# Side-chain replacements in a minibinder against a DUF4280 domain-containing protein

The target is a DUF4280 domain-containing protein.

Target sequence: MTGFIVHAGAQVLCSHAGLATPTALNPRVLVGGQKTVLISTPYVVAGCALPSPPENGPCMTAQWLAGSQRVTSKGQPLVVQSSLAICAPTGTPLFITATQTRVSAI

Starting binder sequence: AKDYMRNPAALARLSRRARRTFRRARRRVRRAVRRAGLSDWVVRHYARVLNGSQYPMAETAERVYRRRIRRFARELIRQARRAA

Predicted structure:
Amino acid sequence: MTGFIVHAGAQVLCSHAGLATPTALNPRVLVGGQKTVLISTPYVVAGCALPSPPENGPCMTAQWLAGSQRVTSKGQPLVVQSSLAICAPTGTPLFITATQTRVSAI
Amino acid sequence: AKDYMRNPAALARLSRRARRTFRRARRRVRRAVRRAGLSDWVVRHYARVLNGSQYPMAETAERVYRRRIRRFARELIRQARRAA
């Protein structure tokens, strides 16, 4: 995965307009004065518009499947804008709609 | 803040059938990730993702929980094959 590093200020949405926020931040690596996010960090989703059963919503949590190949902290990849996350229970992706544009990782 | 939907009591209430469904799904995911040639770290990571993803499902009716676990596992397997 390559792309701009995701930090605390990034805008992250589920597929159904819910706002995804990280449950923790990585204080060891800062980008633009903001803490970064590791692949191991779950997100919580609020405001997902997909209904509960019989639909498979709403999106409530999300977890990363992949991150940066070369940039790690605490032995874990950093999350980049091209990273893939999957929401639960929906099985649908997150979208990183904005982050910083100064620092990329491969 | 730790505001994601972890509820240990909800998992404790799962039936034996629901628990078997989860274990079978986890084995299927692990096997598929390994068969795709991904590293042992990735195999364990996908299993952790499935495990963490069950919490919002555990407060659902058992039939819905089992369906969601199977469906979610299928999506993880699709993603593993794409990553290979």
């Amino acid at each position: 995965m390559t792309g701009f590093i995701v930090h605390a200020g990034a805008q992250v949405l589920c597929s159904h307009a819910g706002l995804a926020t990280p449950t923790a931040l990585n204080p060891r690596v800062l980008v633009g004065g903001q803490k970064t996010v590791l692949i191991s960090t779950p997100y919580v989703v609020a405001g997902c518009a997909l209904p509960s059963p019989p639909e498979n919503g709403p999106c409530m949590t999300a977890q990363w499947l992949a991150g940066s190949q070369r940039v790690t902290s605490k032995g874990q990849p950093l999350v980049v804008q091209s990273s893939l996350a999957i929401c639960a229970p929906t099985g649908t992706p997150l979208f990183i709609t904005a982050t910083q544009t100064r620092v990329s990782a491969i | 803040a730790k505001d994601y939907m972890r509820n240990p009591a909800a998992l404790a209430r799962l039936s034996r059938r629901a628990r078997r469904t989860f274990r079978r799904a986890r084995r299927r995911v692990r096997r598929a990730v390994r068969r795709a040639g991904l590293s042992d770290w990735v195999v364990r990571h996908y299993a952790r993702v499935l495990n963490g993803s069950q919490y919002p499902m555990a407060e659902t009716a058992e039939r819905v929980y089992r369906r969601r676990i199977r469906r979610f596992a299928r999506e993880l397997i699709r993603q593993a094959r794409r990553a290979a």

All structures and binding outcomes described here come from computation, not measurement.

1. According to the prediction, P56Y and M57F together make the binder far worse at holding the target. In the starting design, binder P56 rests on target M60 and A88, and binder M57 on target P89. The variant cannot be placed reliably. Two aromatic rings may overcrowd this patch, but neither can be blamed individually.

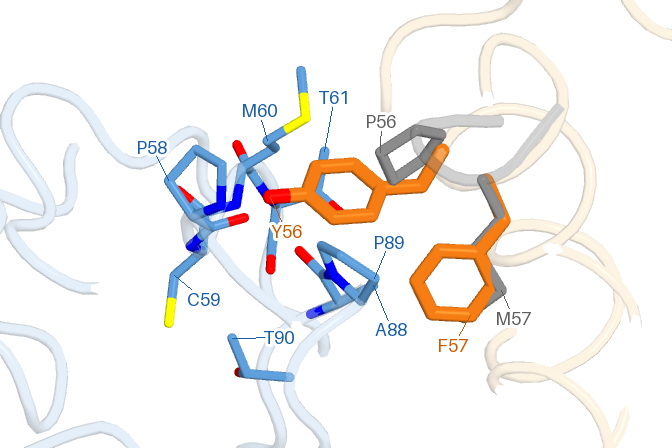
P56Y and M57F are overlaid on the earlier pose near target M60, A88 and P89, with old side chains gray, new ones orange and target residues blue. Only one of the repeated predictions is pictured each time, with dashes for its possible hydrogen bonds; the text goes by what most predictions agree on, which may be fewer bonds.

2. Modeling suggests that with G52N and P56V the binder gains affinity. Binder G52 only grazes target Q63, whereas asparagine lies against it and forms a hydrogen bond. Valine keeps proline's contacts with target M60 and A88, while binder H45 loses target I39. The new hydrogen bond may explain the gain, although the replacements are not tested separately. Both are carried forward.

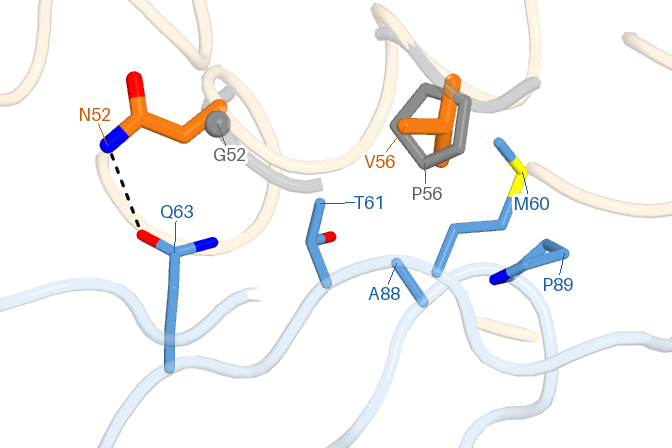
G52N and P56V are shown with target M60, Q63 and A88.

3. Following R68E, the modeled complex is less stable. Binder R68 touches target P53, N56 and P89, and hydrogen-bonds to N56 and the backbone of G57. Glutamate, which is shorter and cannot donate such bonds, only skims N56 and P89. Binder R71 also loses target N56, and new contacts elsewhere apparently do not compensate.

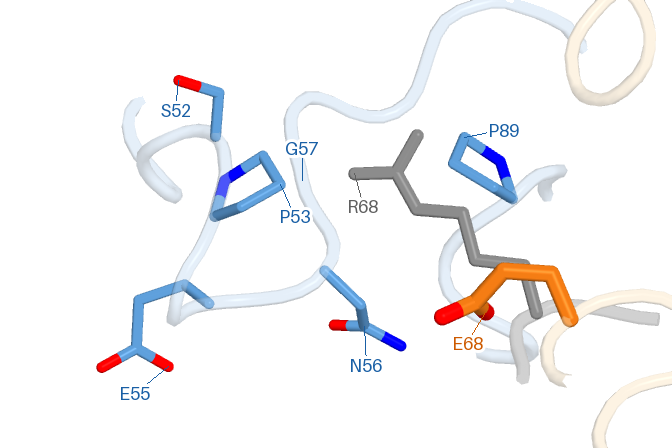
R68E is shown with target P53, N56, G57 and P89.

4. In the K2P variant, the predicted interaction is essentially unaffected. Neither lysine nor proline at this binder loop position makes lasting contact with the target, which probably accounts for the indifference. The best design so far keeps K2.

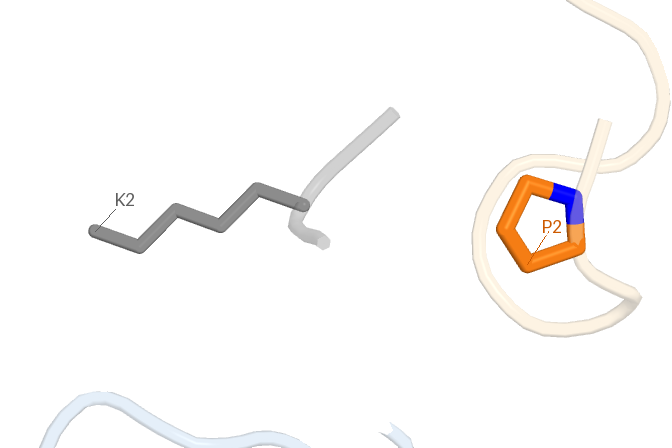
K2P is shown with the old binder overlaid on the new pose and no target residue near enough to draw.

5. The E75Y variant is predicted to perform worse than the best design so far. Binder E75, in helix 4, lies against target I86 and G91. Tyrosine keeps G91, touches target T90 and hydrogen-bonds to its backbone, but gives up I86. The added bond seems not to repay the lost packing.

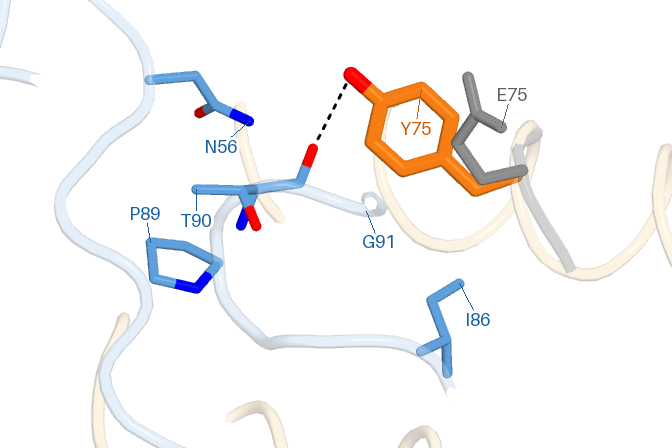
E75Y is shown with target I86, T90 and G91.

6. Compared with the best design so far, Y46F gives about equivalent computed binding. Either ring at this position in binder helix 3 sits against target L65, suggesting that the tyrosine hydroxyl adds little. Binder M5 loses its contact with target Q63 at no evident cost. Y46 is retained.

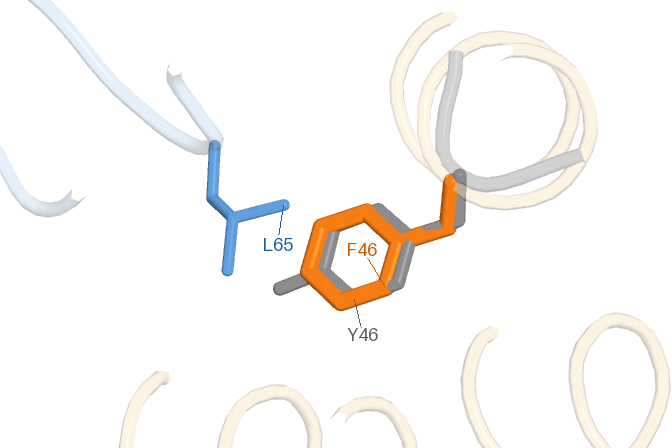
Y46F is shown beside target L65.

7. According to the prediction, F72L makes the binder much worse at holding the target. Binder F72 extends from helix 4 across target I86, A88 and G91, and with leucine no dependable binding arrangement emerges. Leucine is also hydrophobic, so this patch probably needs the breadth and flat shape of the ring.

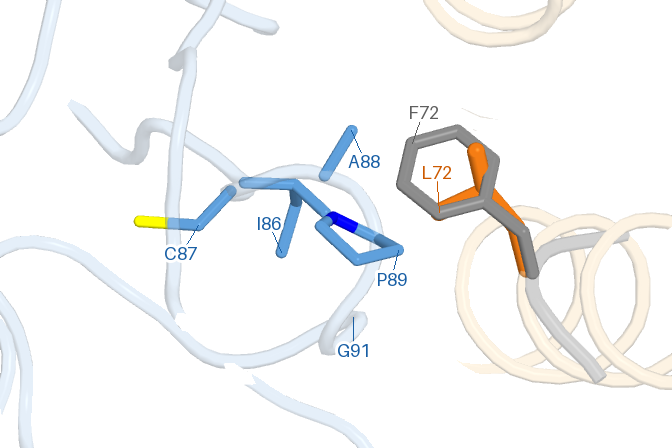
F72L is shown with target I86, A88 and G91.

8. Modeling suggests that with E75L the binder loses affinity. Leucine touches target G91 but, like tyrosine, loses target I86, and binder R71 parts from target N56. Glutamate may simply fit against I86 better. A more hydrophobic side chain does not necessarily pack better on a hydrophobic neighbor.

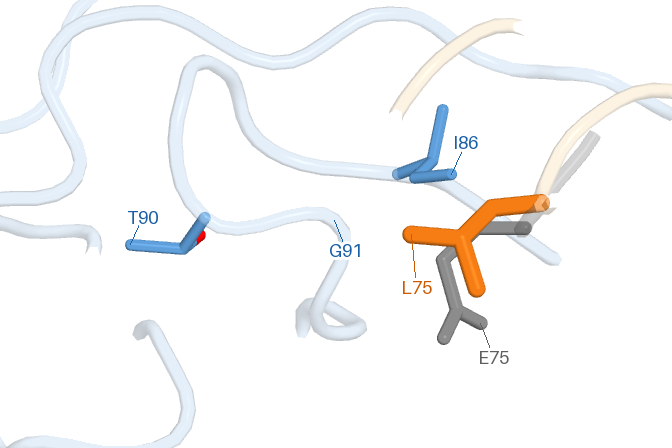
E75L is shown with target I86, T90 and G91.

9. Following K2Q and M57F, the complex is predicted to be less stable. Binder position 2 still has no lasting target contact. F57 keeps methionine's contact with target P89 and adds A88, and binder H45 regains target I39. However, binder R68 loses target P53, and binder M5 loses target Q63. The ring may shift the binder unfavorably, though M57F is never tested alone.

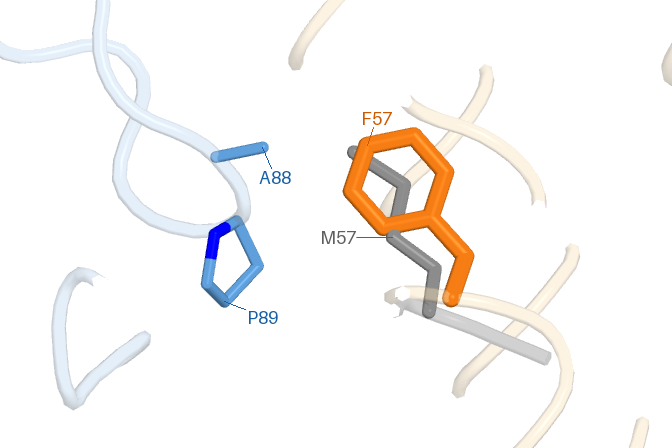
M57F is shown beside target A88 and P89.

10. With H45W, the modeled interaction suffers severely. Binder H45, in helix 3, hydrogen-bonds to the backbone of target W64 and touches L65. Tryptophan preserves both interactions and adds target I39 and S40, so the contacts do not explain the loss. The larger ring may be difficult to accommodate.

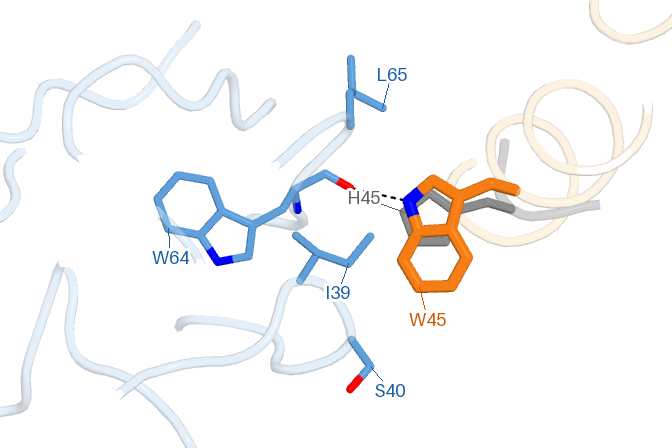
H45W is shown with target I39, S40, W64 and L65.

11. The M5P variant is predicted to perform better than the best design so far. Binder M5 touches target P42, T61 and Q63, while proline keeps only T61. Its loop neighbors, however, gain contacts: binder K2 reaches target V44, and binder Y4 adds target P42 and T61. Proline restricts the backbone and may hold the loop in a shape that suits this surface. M5P is carried forward.

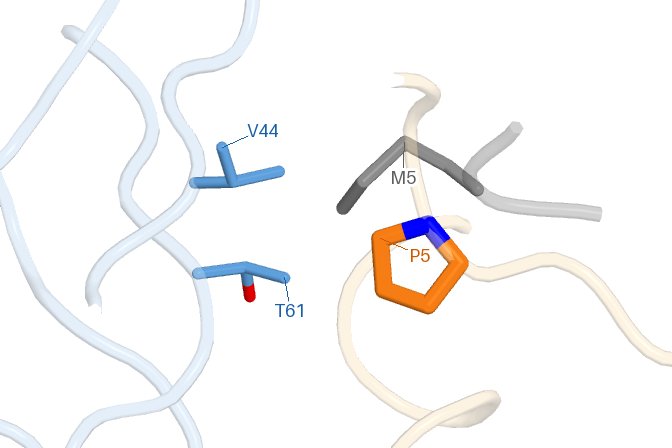
M5P is shown near target V44 and T61, with the old binder overlaid on the new pose.

12. Relative to the best design so far, V49L gives far weaker computed binding. Like valine, leucine touches target Q63 and L65 and hydrogen-bonds to Q63 through its backbone. The losses lie elsewhere: binder E75 leaves target I86, and binder L76 leaves target L65 and I86. The longer side chain on helix 3 may prop helix 4 away from the target.

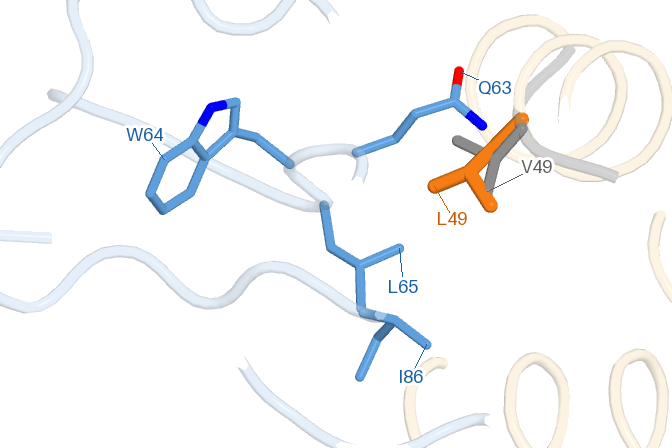
V49L is shown with target Q63, L65 and I86.

13. According to the prediction, K2P, now made alongside P5, leaves the binder better at holding the target. Proline keeps lysine's contact with target V44 and adds target P22. The same replacement is neutral in variant 4, which differs only in lacking M5P. P5 therefore appears to position the loop where a compact, nonpolar ring at position 2 can contribute. K2P is carried forward.

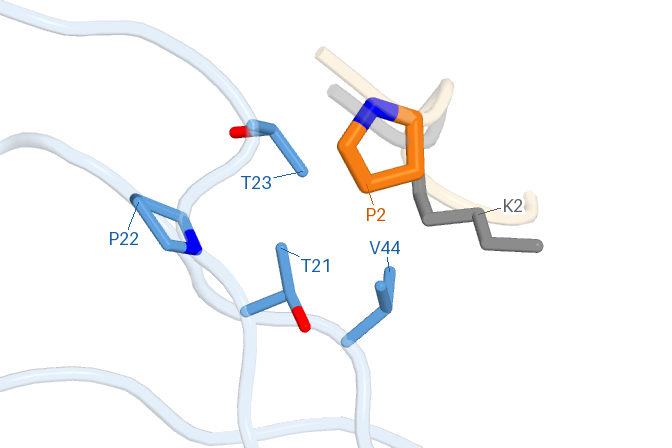
K2P is shown with target P22, T23 and V44.

14. Modeling suggests that with H45Y the binder loses a great deal of affinity. Tyrosine retains histidine's hydrogen bond to the backbone of target W64, adds another to the backbone of I39, and touches target L65 and A66. Binder Y4 loses target T23, but that hardly explains so large a drop. As with tryptophan, ring size may be the difficulty.

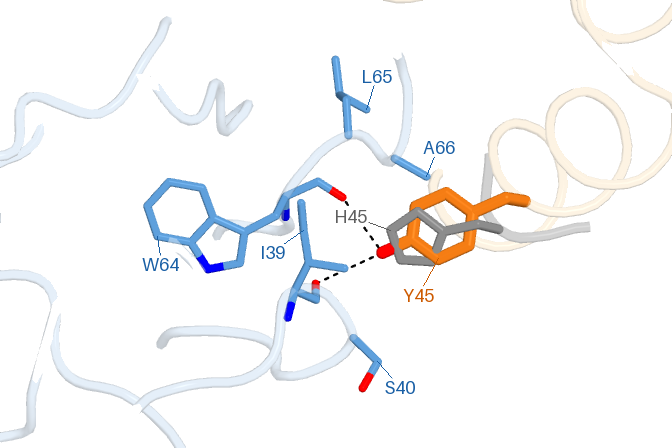
H45Y is shown with target I39, W64, L65 and A66.

15. Following T60E, the modeled complex is about equally stable. Binder position 60 lies in a loop where neither threonine nor glutamate steadily engages the target, so the added charge presumably has little to act on. T60 is retained.

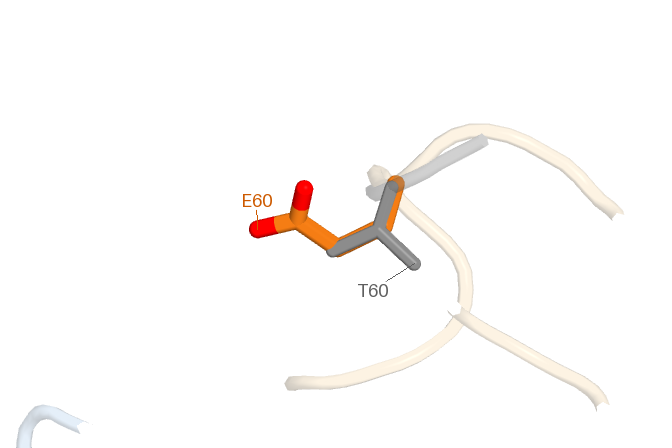
T60E is shown with no target residue near enough to draw.

16. With D3A and F72G, the predicted interaction suffers greatly. Binder D3 only brushes target T23 and V44, whereas binder F72 covers target I86, A88 and G91. The variant has no trustworthy placement on the target. Removal of the ring is the likelier cause, given the result for F72L, although a contribution from D3A cannot be excluded.

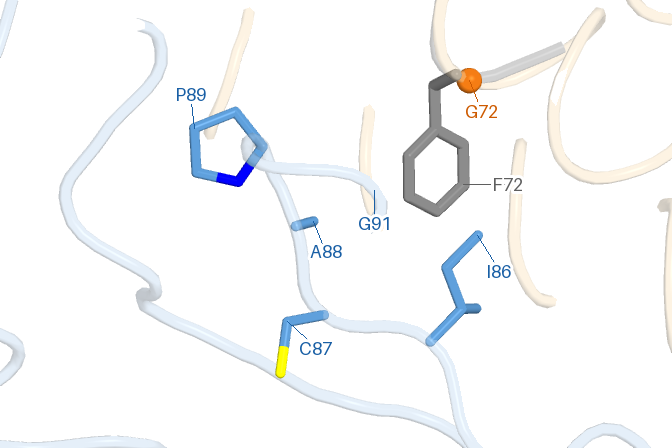
F72G is overlaid on the earlier pose near target I86, A88 and G91.

The best design overall is variant 13, which carries K2P, M5P, G52N and P56V. It is predicted to bind far better than the starting design, and its interface is modeled with confidence.

Final binder sequence: APDYPRNPAALARLSRRARRTFRRARRRVRRAVRRAGLSDWVVRHYARVLNNSQYVMAETAERVYRRRIRRFARELIRQARRAA

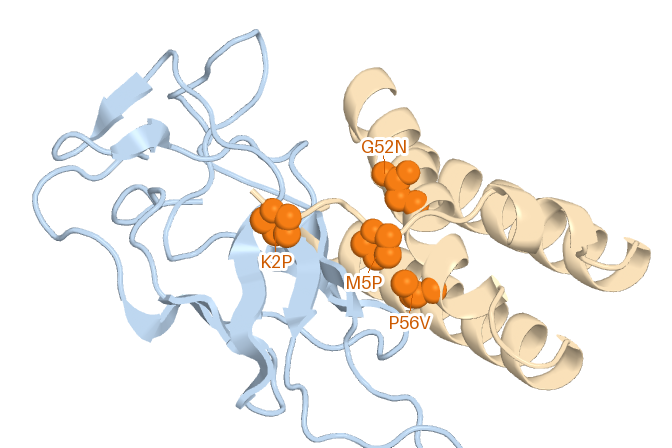
The final complex shows the target in pale blue, the binder in pale orange, and side chains that differ from the start as orange spheres.

Against this target, the predictions favor a binder whose helices 3 and 4 fit closely on the strands bearing target Q63, L65, I86 and A88. In helix 3, they favor histidine at 45, hydrogen-bonded to the backbone of target W64, and a compact valine at 49 against target Q63 and L65. Either tyrosine or phenylalanine serves at 46. Binder N52 and S53 offer polar groups to target Q63, while binder V56 and M57 cover the nonpolar patch of target M60, A88 and P89. The benefit of N52 and V56 is seen only as a pair.

In helix 4, the predictions favor phenylalanine at 72 over target I86, A88 and G91, arginine at 68 to reach target N56 and G57 with hydrogen bonds, and glutamate at 75 against target I86. In the binder's N-terminal loop, they favor prolines at 2 and 5 on either side of Y4, with P2 helping only once P5 is present.

The changes to avoid, by these predictions, are larger residues at binder positions 45 and 49, loss of the ring at 72, charge reversal at 68, and tyrosine or leucine at 75. Aromatic residues at 56 and 57 are also suspect. Additional local contacts are a poor guide here, since the modeled binding appears to depend on how well the whole interface stays seated.